An asparagine on a surface loop, followed by a glycine and a leucine, marks the site considered here on small ribosomal subunit protein uS8 from Verminephrobacter eiseniae.

Target sequence: MSMSDPIADLLTRIRNAQMVAKPTVMVPSSKVKVAIAQVLKDEGYIDGFQVKTEAGKSELEIALKYYAGRPVIERIERVSRPGLRVYKGRDAIPQVMNGLGVAIVTTPKGVMTDRKARATGVGGEVLCYVA

Starting binder, 90 residues: MKELYEELIRLDRELKENASFPAESIKRAGELIKEFYKVYPDSALSFSLEGFLDGVQYYQKNLDKMSPRKKARTIRAIFIKIDFYIKQLQ

Co-folded model of the target and the binder:
Amino acid sequence: MSMSDPIADLLTRIRNAQMVAKPTVMVPSSKVKVAIAQVLKDEGYIDGFQVKTEAGKSELEIALKYYAGRPVIERIERVSRPGLRVYKGRDAIPQVMNGLGVAIVTTPKGVMTDRKARATGVGGEVLCYVA
Amino acid sequence: MKELYEELIRLDRELKENASFPAESIKRAGELIKEFYKVYPDSALSFSLEGFLDGVQYYQKNLDKMSPRKKARTIRAIFIKIDFYIKQLQ
């Protein structure tokens, strides 16, 4: 996997694991990946996650969630990329699926959903769309 | 509260078994979730609930204009959120 976009790597591993109905997916851990996983858990897209540290290396394990035999995450797309960053002001962050999905945004006040960012009065870099 | 929970679980089962269901079931689910939030407010879930209710409202207003595929995807997303909110109450 390319290390130039570790967030895209995370999202691709989630999609790939879901295509074969795996119960979990493992990726190298980072603060931003953990923050994304926390938003996914809080929004009900995954069952949970944990960070395992072994020999000085940290791995992020995500428990994937399924509903009626299909993945709960139907769509997960990288938005801002190295070489083409996407920043949106508070009022320009798009709704995903008319409110049923989320945009995950990194802001000066943390990684959060589009709705929380608007309510908090901040904009930021749009990391991904989830639906 | 137990009776309302059992009603939501029954609705969830019925919707899994039928590709088509009345808009009344979505409206009822939204009302039940609003009642649960009045009793057990959770600031972390309030923004998620706002998005859910907006999506339900959009579906109800635009049902006649949606393609069958978009309708099915929207309905599924709604039911996934209903299931999630129910489980947060336990």

The binder's third helix meets that asparagine, target Asn98, along with target Arg115. Its fourth helix reaches target Glu43, Tyr67 and Leu100. Every structure and outcome below comes from computation, and none from measurement. Each mutant is made from and compared with the template, the best design so far. Residues belong to the binder unless marked as the target's.

With tyrosine in place of Phe47 and lysine in place of Arg73, the first mutant ranks slightly better and becomes the template. Tyr47 still rests on target Lys116 and Ala119 and adds target Arg115, while Lys73 touches target Glu74 without the former salt bridge. The ring's wider reach may help, but the changes are not separated.

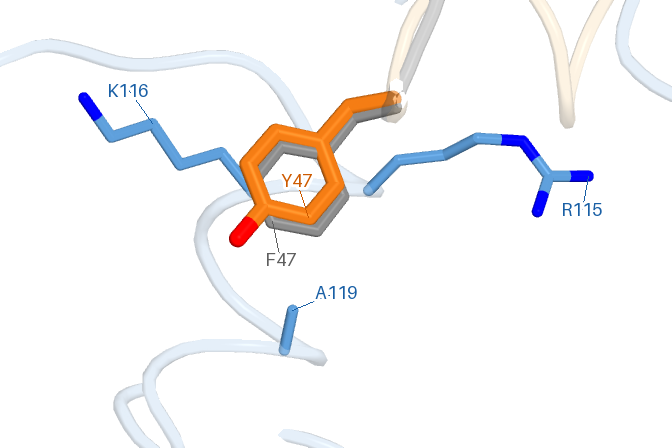
Tyrosine (orange) in place of Phe47 (gray), with target Arg115, Lys116 and Ala119 (blue). These views use one predicted model apiece and draw its polar contacts as dashes; the text goes by what most predictions agree on, which may be fewer bonds.

Valine in place of Gly51, asparagine in place of Lys73 and glutamate in place of Arg76 rank far worse, and the binder cannot be placed reliably. In the template, Arg76 hydrogen-bonds to the target backbone at Tyr67, Arg70 and Pro71, a donor role glutamate cannot fill. Valine may also crowd the target's Asn98 loop.

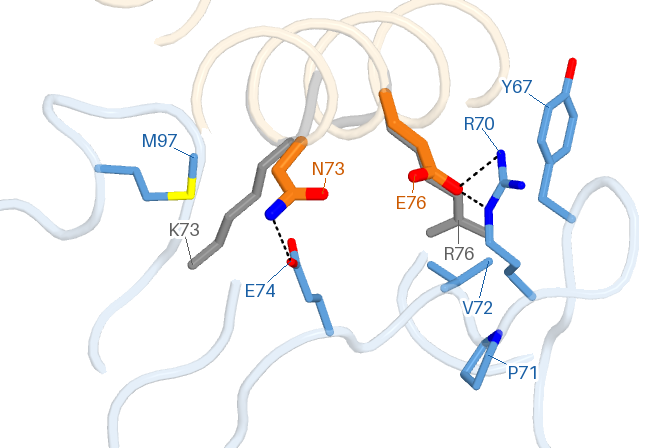
Glutamate in place of Arg76 and asparagine in place of Lys73, near target Tyr67, Arg70 and Glu74.

The predicted effect of alanine in place of Lys16 with aspartate in place of Tyr47 is negative. Ala16 hardly reaches target Tyr67, and Asp47 only grazes target Arg115. Asp54 also loses its salt bridge to that arginine. A complementary charge seems a poor substitute for the ring's packing.

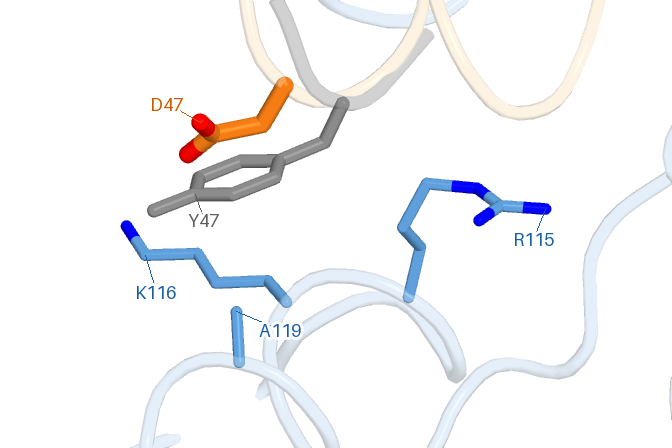
Aspartate in place of Tyr47, with target Arg115, Lys116 and Ala119.

Alone, alanine in place of Lys16 also ranks worse. This first-helix position largely gives up target Tyr67, as does Ile80, and Arg76 loses some backbone hydrogen bonds. The long lysine may steady this edge, so the previous result cannot be blamed solely on Asp47.

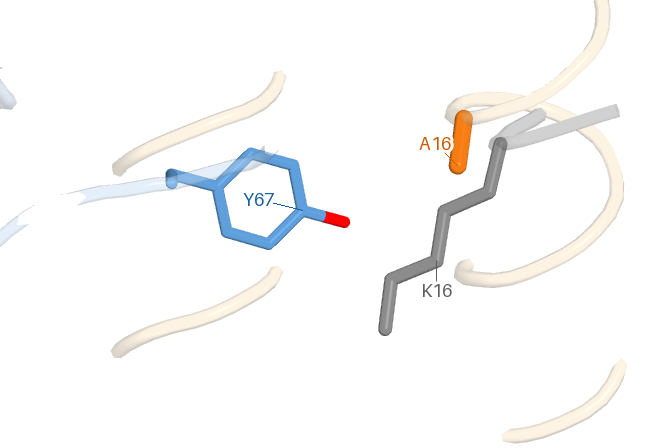
Alanine in place of Lys16, with target Tyr67.

A mutant with tryptophan in place of Gly55 and lysine in place of Phe84 ranks far worse and yields no dependable binding arrangement. Gly55 normally shares a backbone hydrogen bond with target Asn98, probably too close for an indole to fit. Removing the ring that covers target Glu43 and Gly44 may contribute too.

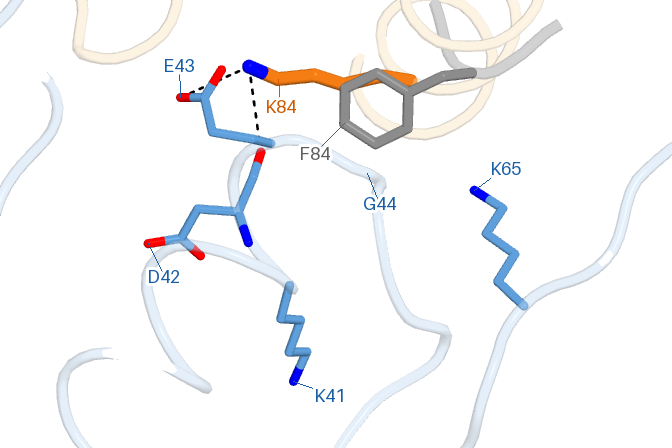
Lysine in place of Phe84, with target Asp42, Glu43 and Gly44.

Tryptophan in place of Tyr47 with aspartate in place of Glu50 leaves the ranking about the same, and the template stays. Trp47 covers the same target residues as tyrosine, and the shorter acid still meets target Arg115, although some packing on target Tyr67 and Glu74 lapses elsewhere.

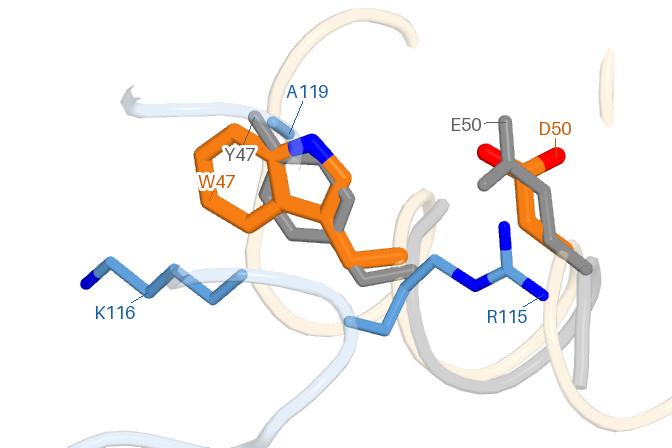
Tryptophan in place of Tyr47 and aspartate in place of Glu50, with target Arg115, Lys116 and Ala119.

Together, leucine in place of Tyr47, asparagine in place of Tyr58 and aspartate in place of Arg76 rank worse. Leu47 keeps the ring's partners, and Asn58 adds a hydrogen bond to target Asn98. Asp76 turns a like-charge pairing with target Arg70 into a salt bridge but forfeits arginine's backbone hydrogen bonds, which may matter more.

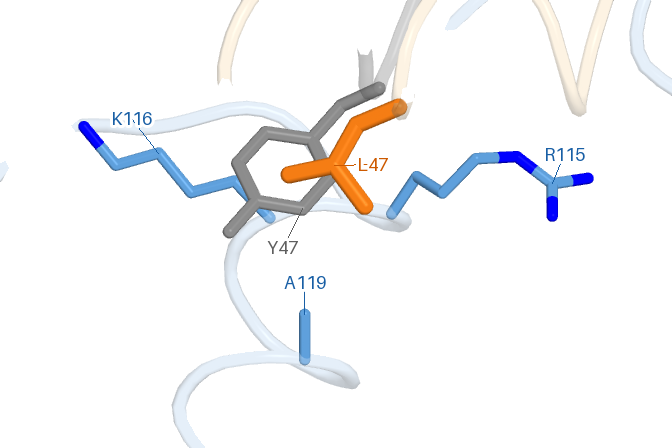
Leucine in place of Tyr47, with target Arg115, Lys116 and Ala119.

For serine in place of Ala44 with isoleucine in place of Leu49, the predicted effect is positive, and both enter the template. Neither third-helix position touches the target consistently, before or after. Arg76 newly leans on target Tyr67, but the contacts offer no direct explanation.

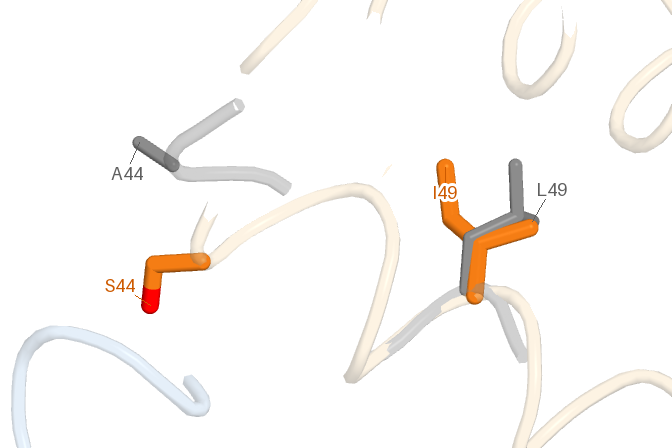
Serine in place of Ala44 and isoleucine in place of Leu49, with no target residue nearby.

Glutamine in place of Ile75 is roughly neutral and is not kept. Neither side chain at this fourth-helix position engages the target steadily, which may explain the tolerance.

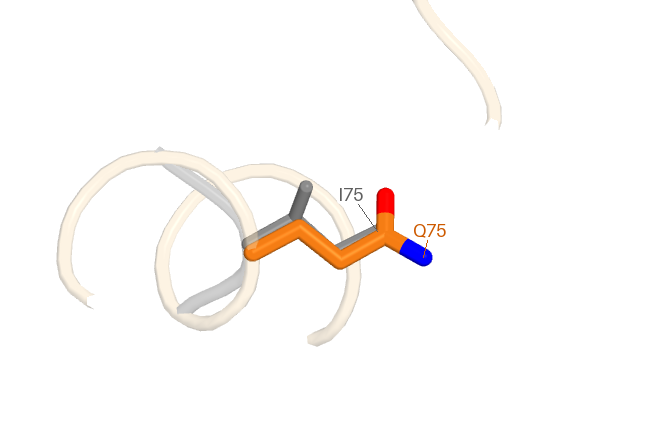
Glutamine in place of Ile75, with no target residue nearby.

With arginine in place of Ser48 and leucine in place of Phe52, the mutant ranks worse. Serine's hydrogen bond to target Glu43 gives way to packing and a bond to the backbone of target Asp42. Position 52 only brushes the target either way. The small hydroxyl may suit this spot better, though either change could be responsible.

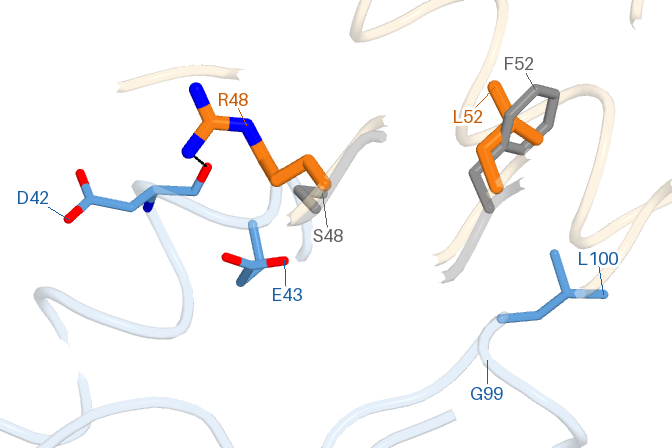
Arginine in place of Ser48 and leucine in place of Phe52, with target Asp42, Glu43, Gly99 and Leu100.

Isoleucine in place of Phe79 ranks about level with the template and is not adopted. Both side chains lie against target Tyr67, so this contact apparently does not require a ring.

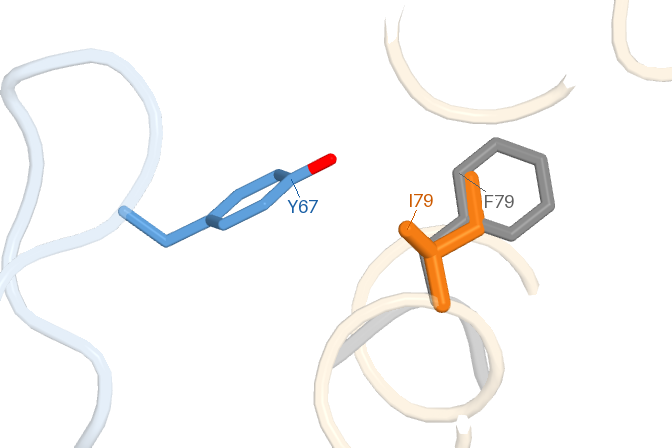
Isoleucine in place of Phe79, with target Tyr67.

Threonine in place of Gly55 with serine in place of Tyr58 has a strongly negative predicted effect. Thr55 still bonds to the backbone of target Asn98 and now presses against that loop, whereas Ser58 loses tyrosine's contact with it. Contacts from Tyr47 and Glu50 to target Arg115 also lapse, suggesting that the helix is displaced.

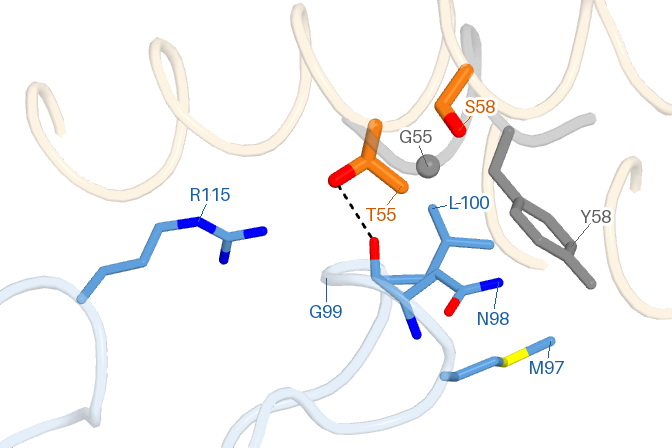
Threonine in place of Gly55 and serine in place of Tyr58, with target Asn98, Gly99 and Leu100.

The ranking hardly moves with aspartate in place of Ala19, so the template is retained. This loop position has no lasting target contact in either form.

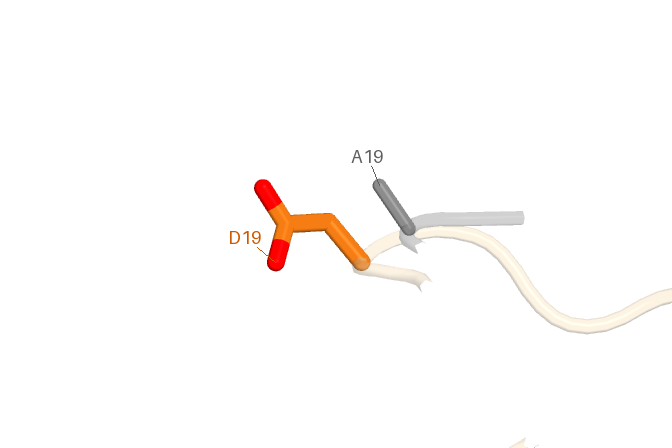
Aspartate in place of Ala19, with no target residue nearby.

Glutamine in place of Gly51, with histidine in place of both Phe79 and Tyr85, ranks slightly better and gives a new template. Where glycine scarcely met the target, Gln51 hydrogen-bonds to target Asp114 and the backbone of target Gly101. His79 stays against target Tyr67, and position 85 remains without a steady partner. This mutant alone cannot show which change helps.

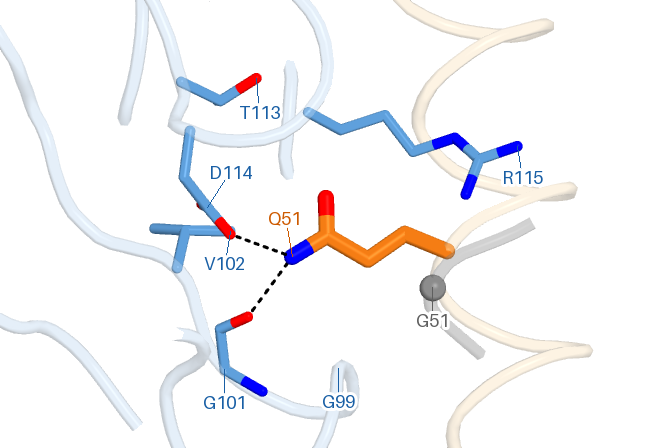
Glutamine in place of Gly51, with target Gly99, Gly101, Asp114 and Arg115.

Leucine in place of Thr74 ranks far worse. Threonine only skims target Met97 and Leu100, while leucine settles on the latter. Meanwhile Tyr59 loses target Met97, and Lys73 loses target Glu74. The larger side chain plausibly disturbs the fit of its neighbours.

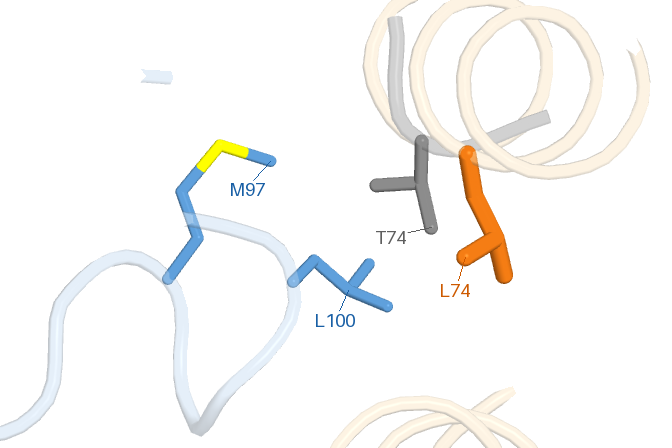
Leucine in place of Thr74, with target Met97 and Leu100.

The predicted effect of asparagine in place of Lys16 with leucine in place of Gly55 is strongly negative. Position 16 loses an already faint contact with target Tyr67. Leu55 rests on target Gly99 and Leu100 but lacks the backbone bond to target Asn98, again suggesting too little room for a side chain.

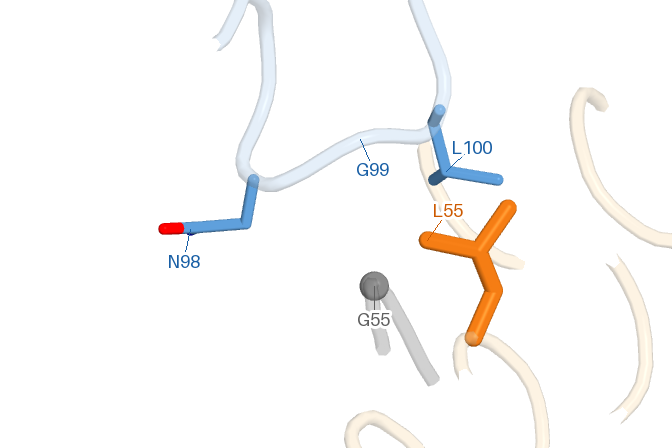
Leucine in place of Gly55, with target Asn98, Gly99 and Leu100.

A mutant carrying phenylalanine in place of Tyr59 and histidine in place of Lys81 ranks far worse. Phe59 preserves the packing but, lacking a hydroxyl, loses hydrogen bonds to target Met97 and Asn98. His81 turns to target Leu100, abandoning lysine's salt bridge and hydrogen bond with target Glu43. Either loss could account for the drop.

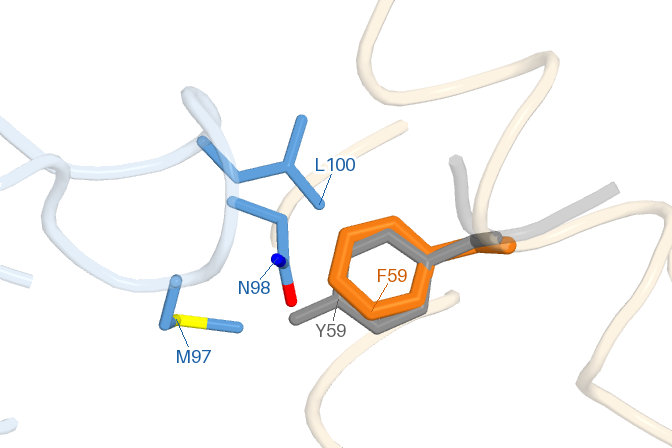
Phenylalanine in place of Tyr59, with target Met97, Asn98 and Leu100.

Glycine in place of Gln51, a reversion, ranks better and is carried forward. Glutamine's hydrogen bonds vanish and only glancing contacts remain, so the contacts do not explain the gain, though glycine may allow an easier fit. The earlier improvement therefore seems to come from one or both histidines.

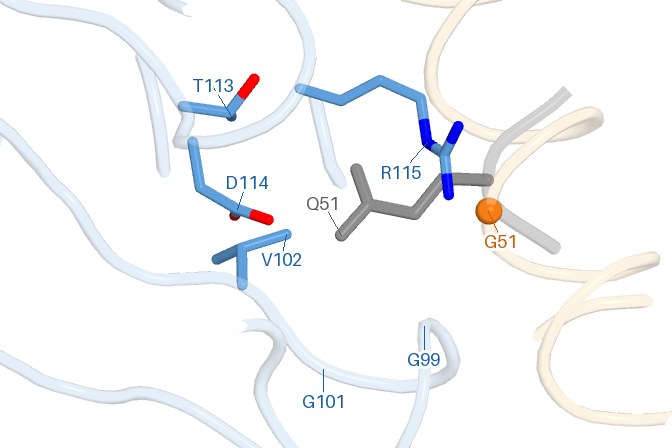
Glycine in place of Gln51, with target Gly99, Gly101, Asp114 and Arg115.

Threonine in place of Tyr58 makes little difference to the ranking and is not kept. The smaller residue still sits against target Asn98, which may be enough here.

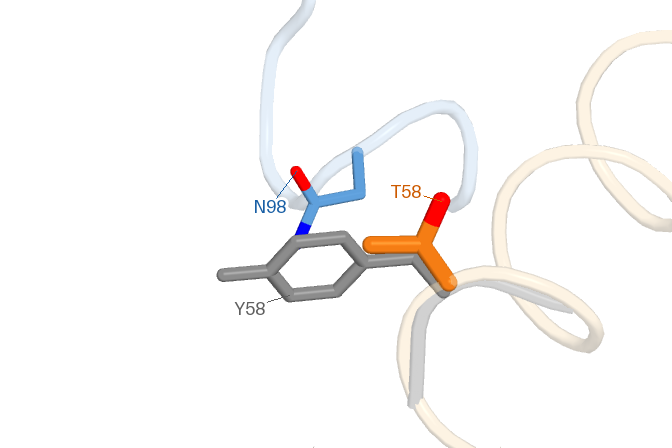
Threonine in place of Tyr58, with target Asn98.

The best design overall is the template with Gly51 restored. It differs from the start by Ser44, Tyr47, Ile49, Lys73, His79 and His85, ranks far better, and has a confidently predicted interface.

Final sequence: MKELYEELIRLDRELKENASFPAESIKRAGELIKEFYKVYPDSSLSYSIEGFLDGVQYYQKNLDKMSPRKKAKTIRAIHIKIDFHIKQLQ

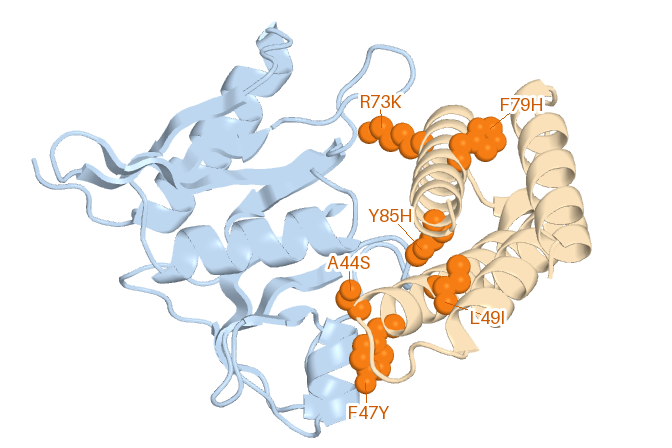
The final complex, with the target pale blue, the binder pale orange and side chains that differ from the start as orange spheres.

Against this target, the predictions favor a close fit to its Asn98 loop. Glycine is preferred at binder positions 51 and 55 and threonine over leucine at 74, while Phe52, Tyr59, Ala77 and Ile78 cover target Met97 and Leu100. Position 58 accepts tyrosine or threonine. Along the target helix bearing Arg115, the favored designs place an aromatic ring at 47 and acids at 50 and 54. Around target Tyr67, they keep Arg76 as a donor to the backbone, Lys16 nearby, and packing from positions 79, 80 and 83. At target Glu43, they retain the small hydroxyl of Ser48, the amine of Lys81 and the ring of Phe84.

The predictions disfavor added bulk against the target's Asn98 loop, even when it brings new contacts. They also disfavor removing the hydrogen-bonding side chains at 48, 59, 76 and 81, although that evidence comes only from combined changes.